Nanobody substitutions against a YciI family protein

The target is a YciI family protein from Weeksellaceae: MKYFIVNYTHPDEEGWKKFLQPHIDFLVDCVSKGYIYSSGPIMDSNVRSAMIIFSVESKAEAERLISEDPYTIHGQVGSCTIFEWTPLFGIMSNGTNEIPQELIS

The starting nanobody, numbered sequentially along its chain: EVQLVESGGGLVQPGGSLRLSCVGSGRLSDINFMGWYRQAPGQEPEFLARIFETGYINYADSVKGRFTISRDLAKSTVYLQMDYLKPEDTAVYYCNAVRRGSDGAAWGQGTQVTVSS

Predicted structure:
């Protein structure tokens, strides 16, 4: 199981609002299937933005979920970043609070 | 900044084929994915196909098996091969690009495709 941090922007406020409910439905469906580790808005951005952390087997599966997002389908994504992430430390993580030896070698 | 220019549209008979091109210029290394949409008058834009930087490809069900997205990285060009065209495929076709570091997706100006006898 791998984690992918996805950041979206939505510079068209009208379009963002129009597809908000379909996007929420998509997120709820993803949560029910175990595909979302965590998701939420980025609050201190000048452009409407969100972070979604997918929990999936591969980057290709994360890309598939990005493509199925109503915001992506309807052209409402202004920019998008995708990074593979390993949760090691923190309250929300399934991490060990240790650095694995293989990341140091 | 990324600029996109579509070409290859035109008039074609039902059952025919067209190949659309989308040529990009500017800061192309920042692109995460590119795609094709179409819009008929009075209709919402419709997603058709997308290709990610990684090479992952996604198609709308309505065009799967008939349309093929591809790219030529050396020419900074994305293509949409459209086969077995139907009158329902008549629309303005747009290319877009979603970037990692810039606000706002880049969109082309569109190219008209008309499928008629």
């Amino acid at each position: 199981m791998k984690y992918f941090i996805v950041n979206y922007t939505h510079p068209d406020e009208e379009g963002w609002k129009k597809f908000l409910q379909p996007h929420i439905d998509f997120l709820v469906d993803c949560v029910s299937k175990g595909y979302i580790y965590s998701s939420g808005p980025i609050m201190d951005s000048n452009v409407r933005s969100a972070m979604i952390i997918f929990s999936v087997e591969s980057k290709a599966e994360a890309e598939r979920l990005i493509s199925e997002d109503p915001y992506t389908i309807h052209g409402q994504v202004g920019s998008c970043t995708i990074f593979e992430w390993t949760p090691l430390f923190g309250i929300m993580s399934n991490g060990t609070n240790e650095i694995p030896q293989e990341l140091i070698s | 900044e990324v600029q996109l220019v579509e070409s290859g549209g035109g008039l074609v008979q039902p059952g025919g084929s067209l190949r659309l091109s989308c040529v990009g210029s500017g800061r192309l290394s920042d692109i995460n994915f590119m795609g094709w949409y179409r819009q008929a008058p009075g209709q919402e834009p419709e997603f058709l196909a997308r290709i990610f930087e990684t090479g992952y490809i996604n198609y709308a069900d309505s065009v799967k098996g008939r349309f093929t997205i591809s790219r030529d990285l050396a020419k900074s060009t994305v293509y949409l091969q459209m086969d077995y065209l139907k009158p329902e495929d008549t629309a303005v076709y747009y290319c877009n690009a979603v970037r990692r570091g810039s606000d706002g997706a880049a969109w082309g100006q569109g190219t008209q495709v008309t499928v008629s006898s």

All structures and effects on binding described here are a prediction model's estimates, not measurements.

1. The first mutant is F52G/T54I/R100G/G104A. In CDR2, F52 rests on the target's helical E63 and I66, while T54 meets target K59 and hydrogen-bonds to E63. In CDR3, R100 lies against target T81, and G104 grazes target P11 and G78. As a variant of the starting design, this is predicted to be a far weaker binder. It has no reliable pose, and no single substitution can be blamed. The starting design remains the incumbent.

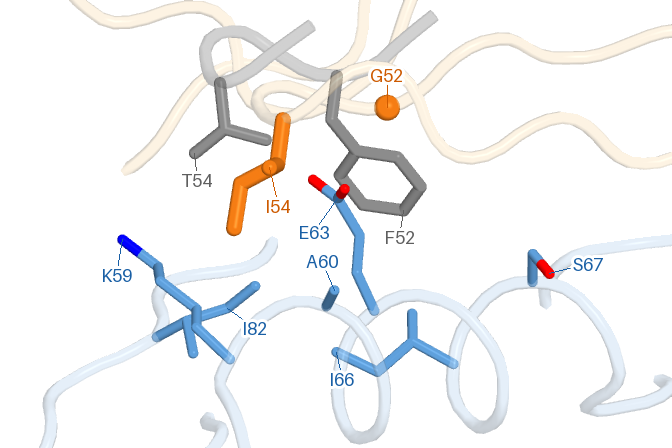
T54I and F52G near target K59, E63 and I66, with old side chains in gray, new ones in orange and target residues in blue. Here and below, any dashes link polar atoms that lie close in one sampled model; only those that persist from model to model count as bonds in the text.

2. N32A/F52Y/R99Y/G104L revisits F52 and G104 and alters two partners of the target's strand residue C80. N32 in CDR1 hydrogen-bonds to its backbone, as does the main chain of R99 in CDR3. Edited this way, the binder is expected to bind much less strongly. The model cannot place it with confidence, so the cause is unresolved.

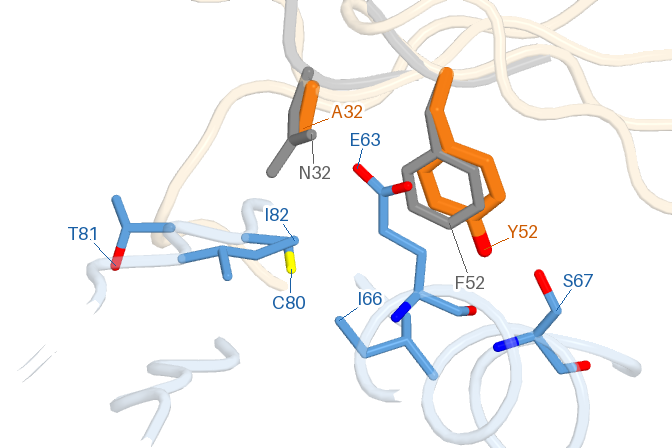
F52Y and N32A, overlaid on the incumbent's pose, near target E63, I66 and C80.

3. N32S/F33I/T54Q/S102Y changes the hydrogen-bonding N32 and T54, along with F33 in CDR1, which sits against target T72 and C80, and S102 in CDR3, which skims target G78 and S79. For this mutant, predicted binding strength shrinks sharply. No dependable complex emerges to separate the four effects.

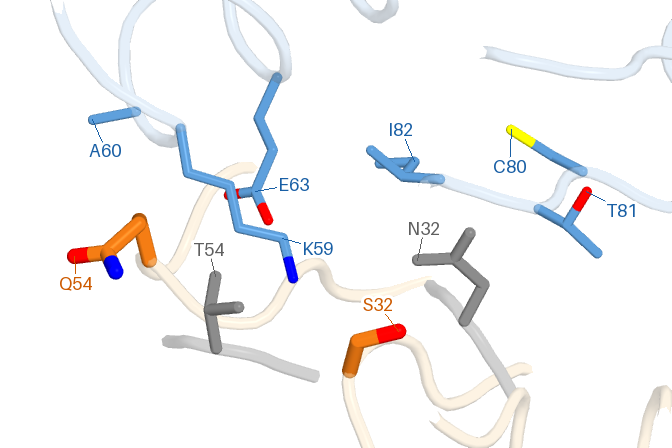
T54Q and N32S near target K59, E63 and C80.

4. R50F/F52L/V98Y/D103Y replaces F52 and its CDR2 neighbor R50, which leans on target T72 and hydrogen-bonds to its backbone. In CDR3, V98 covers target V77, S79 and C80, and D103 brushes target T9 and V47. Against the target, the set makes for a far worse binder in the model. Its placement is uncertain, though a lost hydrogen bond or crowding by tyrosine could contribute.

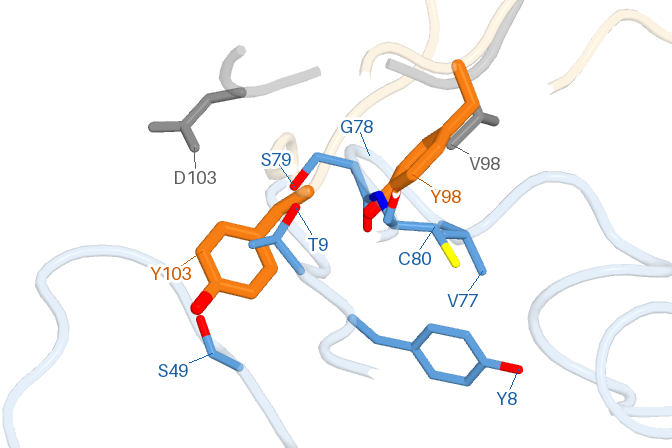
V98Y and D103Y, overlaid on the incumbent's pose, near target T9, V77, S79 and C80.

5. V98L/R99L/R100S/D103P stays within CDR3, changing the peripheral D103 and the stretch that follows the target strand from S79 to T81. The bottom line is much poorer predicted binding, with no trustworthy pose. An altered loop shape is one possibility, since proline restricts the backbone.

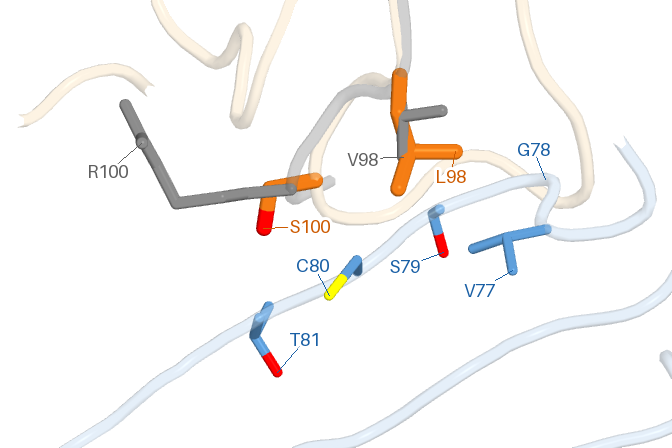
V98L and R100S, overlaid on the incumbent's pose, along target V77 to T81.

6. T54I alone removes the threonine that touches target K59 and hydrogen-bonds to E63. As a variant of the incumbent, it is a far weaker predicted binder and finds no convincing pose. Isoleucine keeps threonine's branching but is larger and has no hydroxyl, which suggests that the spot beside the target's carboxylate suits a small hydrogen-bond donor.

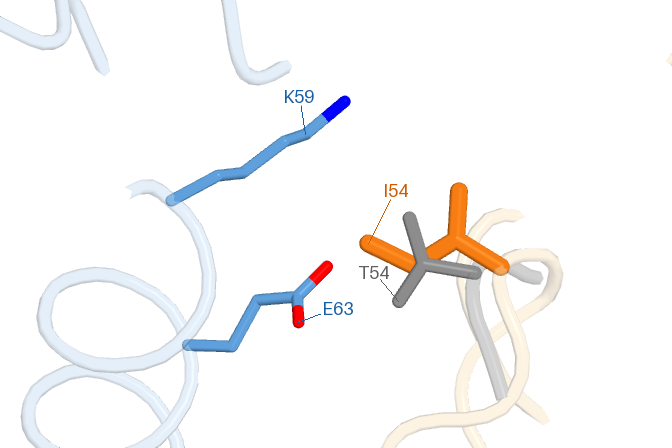
T54I, overlaid on the incumbent's pose, beside target K59 and E63.

7. N32R puts arginine in place of the asparagine bonded to the backbone of target C80. With this substitution, the binder is predicted to bind much less strongly. The complex is poorly defined, but a long, charged side chain may be a bad match for the strand surface around target C80 and I82.

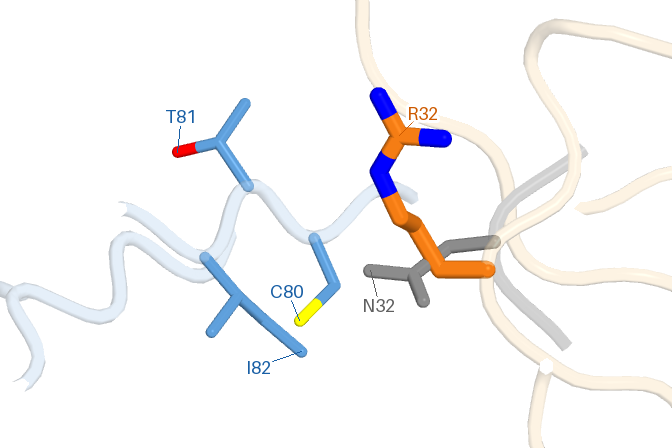
N32R beside target C80, T81 and I82.

8. G104Q adds a polar side chain where CDR3 only lightly meets target P11 and G78. Computed binding strength shrinks greatly, and no firm pose remains. Glycine may matter here for its small size or for the backbone angles it allows, especially as the neighboring A105 makes a main-chain hydrogen bond with target G78.

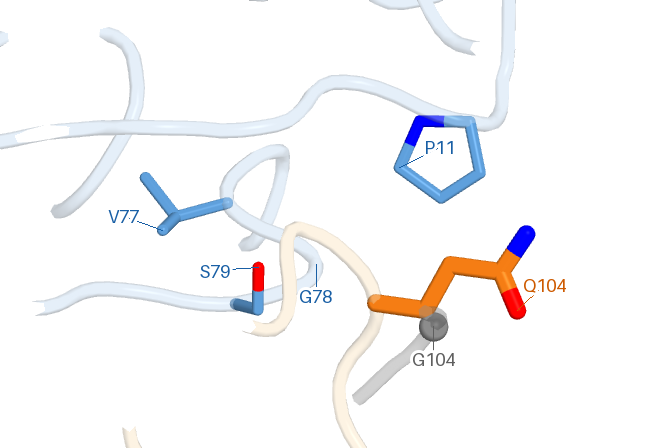
G104Q, overlaid on the incumbent's pose, near target P11 and G78.

9. S102G removes the CDR3 side chain at a position in glancing contact with target G78 and S79. Against the target, it makes for a better predicted binder and becomes the incumbent. G102 has no persistent contact with the target, so contacts do not explain the gain. Extra backbone freedom may help the loop settle.

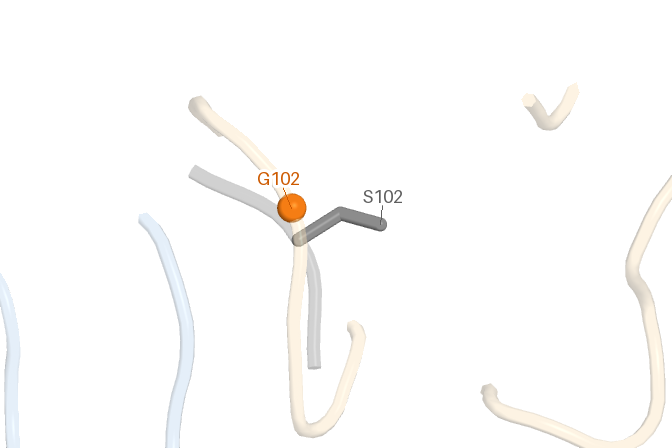
S102G, with no target residue close enough to be drawn.

10. R99Q, on the S102G background, changes a residue whose main chain pairs with that of target C80. The bottom line is poorer predicted binding, and R99 stays. Q99 keeps the same backbone hydrogen bond, so the contacts leave the decline unexplained.

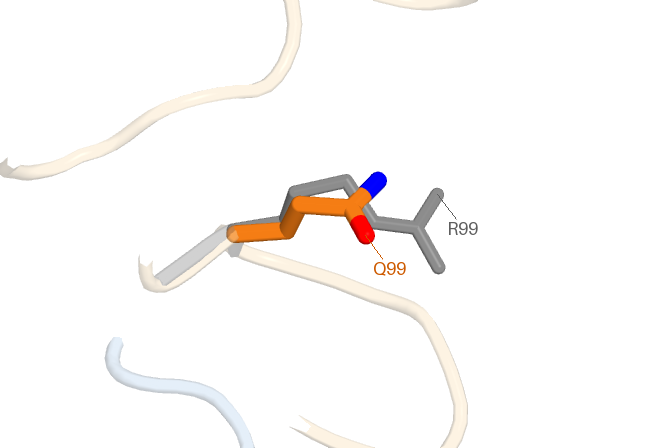
R99Q, with no target residue near enough to be shown.

11. G104I brings a branched, hydrophobic side chain to the glycine position beside target P11 and G78. Relative to the incumbent, it is modelled as a far weaker binder, with no reliable placement. Since polar glutamine fares similarly, the likely problem is bulk or lost flexibility, whatever the polarity.

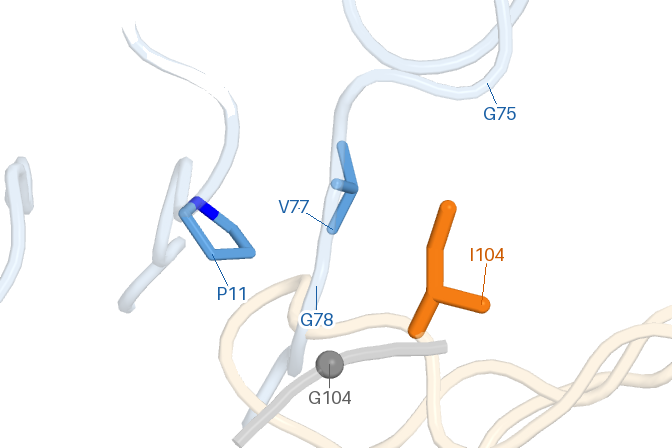
G104I, overlaid on the incumbent's pose, near target P11, V77 and G78.

12. N32F/T54S/N58D/R99G changes N32 and R99, both bonded to target C80, together with T54 at target E63 and N58 in CDR2, which rests on target S67. So edited, the binder is expected to bind about as strongly, and the incumbent stays. F32 lies against target I66, C80 and I82. S54 and G99 preserve their predecessors' hydrogen bonds, and D58 adds one to target S67. Elsewhere, F52 gains contact with target S67 while F33 loses target C80. Gains and losses may cancel, but the N32 hydrogen bond appears dispensable in this combination.

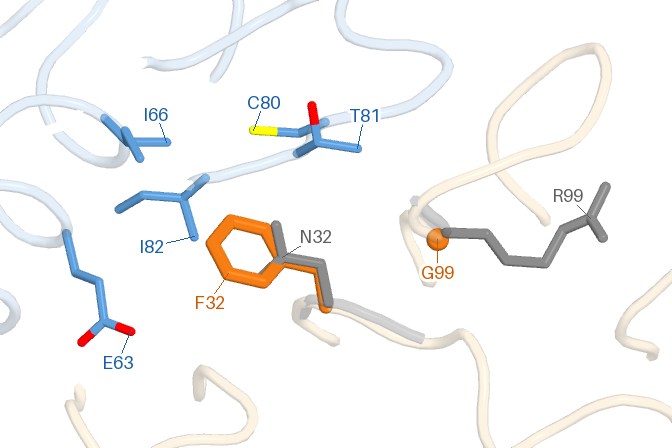
N32F and R99G, with target I66, C80, T81 and I82.

13. N32D/F52Y/Y56W/G104A alters N32 and G104 near the target strand and enlarges two CDR2 aromatics: F52, on target E63 and I66, and Y56, on target E63 and R64. Predicted binding strength shrinks steeply, leaving no credible pose. Losing G104 could be enough, judging by its single mutants, but alanine is not tested alone.

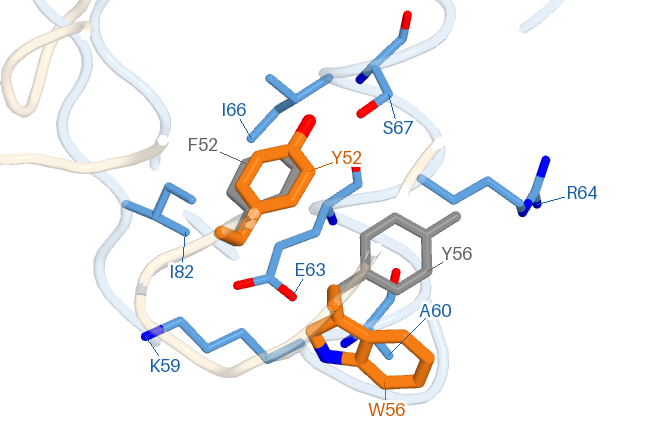
F52Y and Y56W, overlaid on the incumbent's pose, near target E63, R64 and I66.

14. F33L exchanges the CDR1 ring lying against target T72 and C80 for a smaller aliphatic group. This makes for a far worse predicted binder, which the model cannot dock with confidence. Hydrophobicity alone seems insufficient, and the site probably needs the ring's reach or flat face.

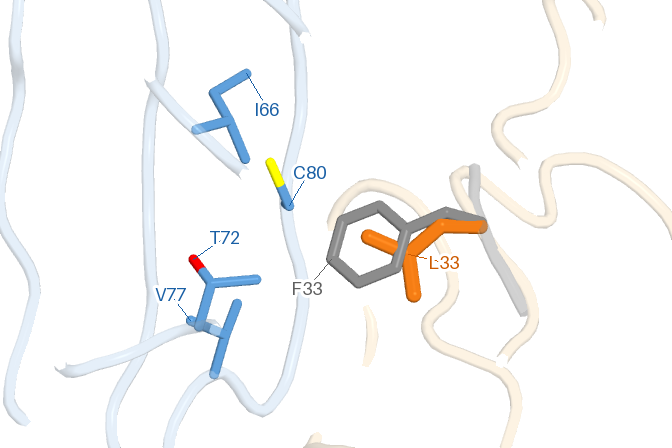
F33L, overlaid on the incumbent's pose, among target I66, T72, V77 and C80.

15. E53W/V98Q/G102Y/D103I changes V98, which sits on target S79 and C80 in the incumbent, and three peripheral residues. E53 in CDR2 grazes target K59, D103 brushes target P11, and G102 has no lasting partner. The bottom line is much poorer computed binding, without a dependable pose. The mutant gives up the favorable G102 and makes a hydrophobic contact polar, but neither effect is isolated.

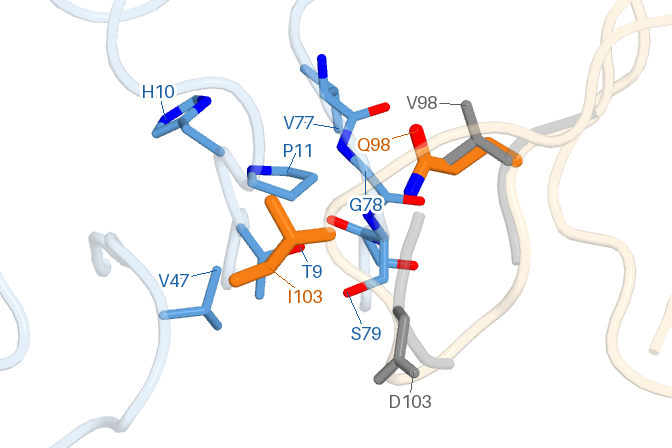
V98Q and D103I, overlaid on the incumbent's pose, near target P11, S79 and C80.

16. N58H replaces the CDR2 asparagine resting on the target's helical S67. As a variant of the incumbent, it is a stronger predicted binder and is carried forward with S102G. H58 hydrogen-bonds to target S67 and lies against both S67 and E68. The binder's R50 also gains a hydrogen bond to the backbone of target S67, and F52 now touches that serine. The imidazole offers polar atoms on a broader surface, which probably seats CDR2 more snugly on the helix.

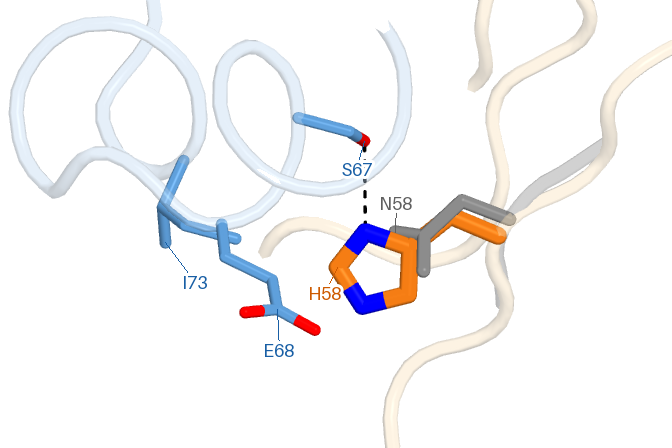
N58H near target S67, E68 and I73.

17. N32I/E53D/T54S/G101S changes N32, bonded to target C80, and T54, at target K59 and E63. E53 has no stable target contact in this incumbent, and G101 in CDR3 only skims target S79. With these substitutions, the binder is predicted to bind more strongly, and it becomes the incumbent. I32 lies along target C80, T81 and I82, S54 keeps the bond to target E63, and S101 stays marginal. D53 brings a like charge close to target E63, and V98 loses contact with target C80. Hydrophobic coverage by I32 may outweigh these apparent costs, but the gain can be credited only to the set.

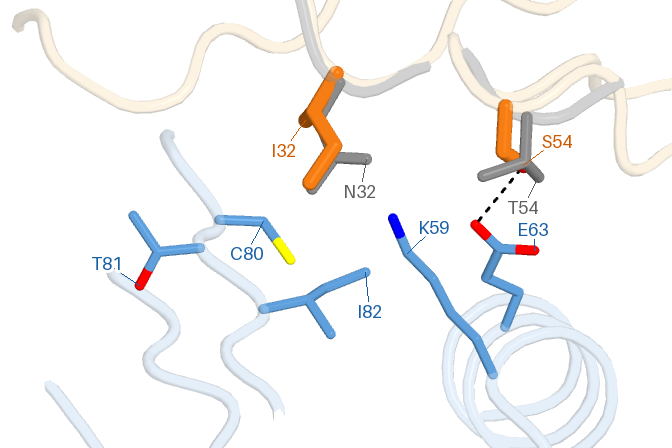
N32I and T54S, with target E63, C80, T81 and I82.

The best design overall is N32I/E53D/T54S/N58H/G101S/S102G, which has a confidently modelled interface and is predicted to bind far better than the start: EVQLVESGGGLVQPGGSLRLSCVGSGRLSDIIFMGWYRQAPGQEPEFLARIFDSGYIHYADSVKGRFTISRDLAKSTVYLQMDYLKPEDTAVYYCNAVRRSGDGAAWGQGTQVTVSS

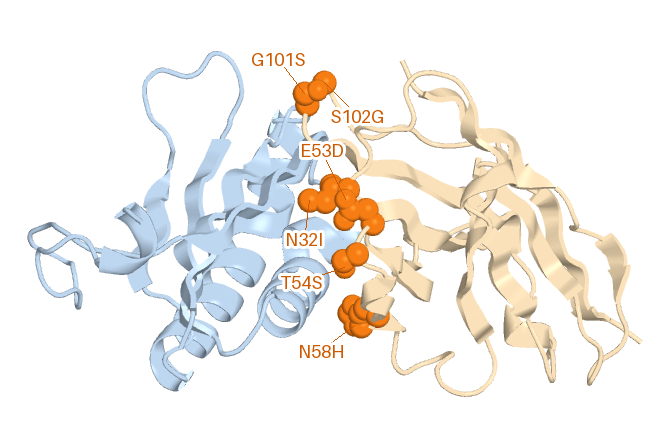
The final complex, with the target in pale blue, the binder in pale orange and side chains that differ from the start as orange spheres.

The predictions favor a binder that holds both the target's G78 to I82 strand and its helical surface from A60 to I73. Along the strand, binder R99 and A105 pair through their backbones with target C80 and G78, while V98 and R100 rest on target S79 and T81. Arginine is preferred to glutamine at binder position 99, phenylalanine to leucine at 33, and glycine is favored at 102 and 104 despite little or no contact. Position 32 accepts isoleucine or phenylalanine reaching target I82, though both appear only in combinations.

On the helical surface, the predictions favor a small hydroxyl side chain at binder position 54 for target E63, and histidine at 58 for target S67 and E68. Binder R50, F52 and Y56 are sensible to keep, although they are changed only in multiple mutants. The framework contacts are untested: Y37 with target T72 and I73, F47 with target I73, and the E44 salt bridge with target K18. The substitutions most clearly disfavored are N32R, F33L, T54I, G104Q and G104I, each of which alone causes a large predicted loss of binding.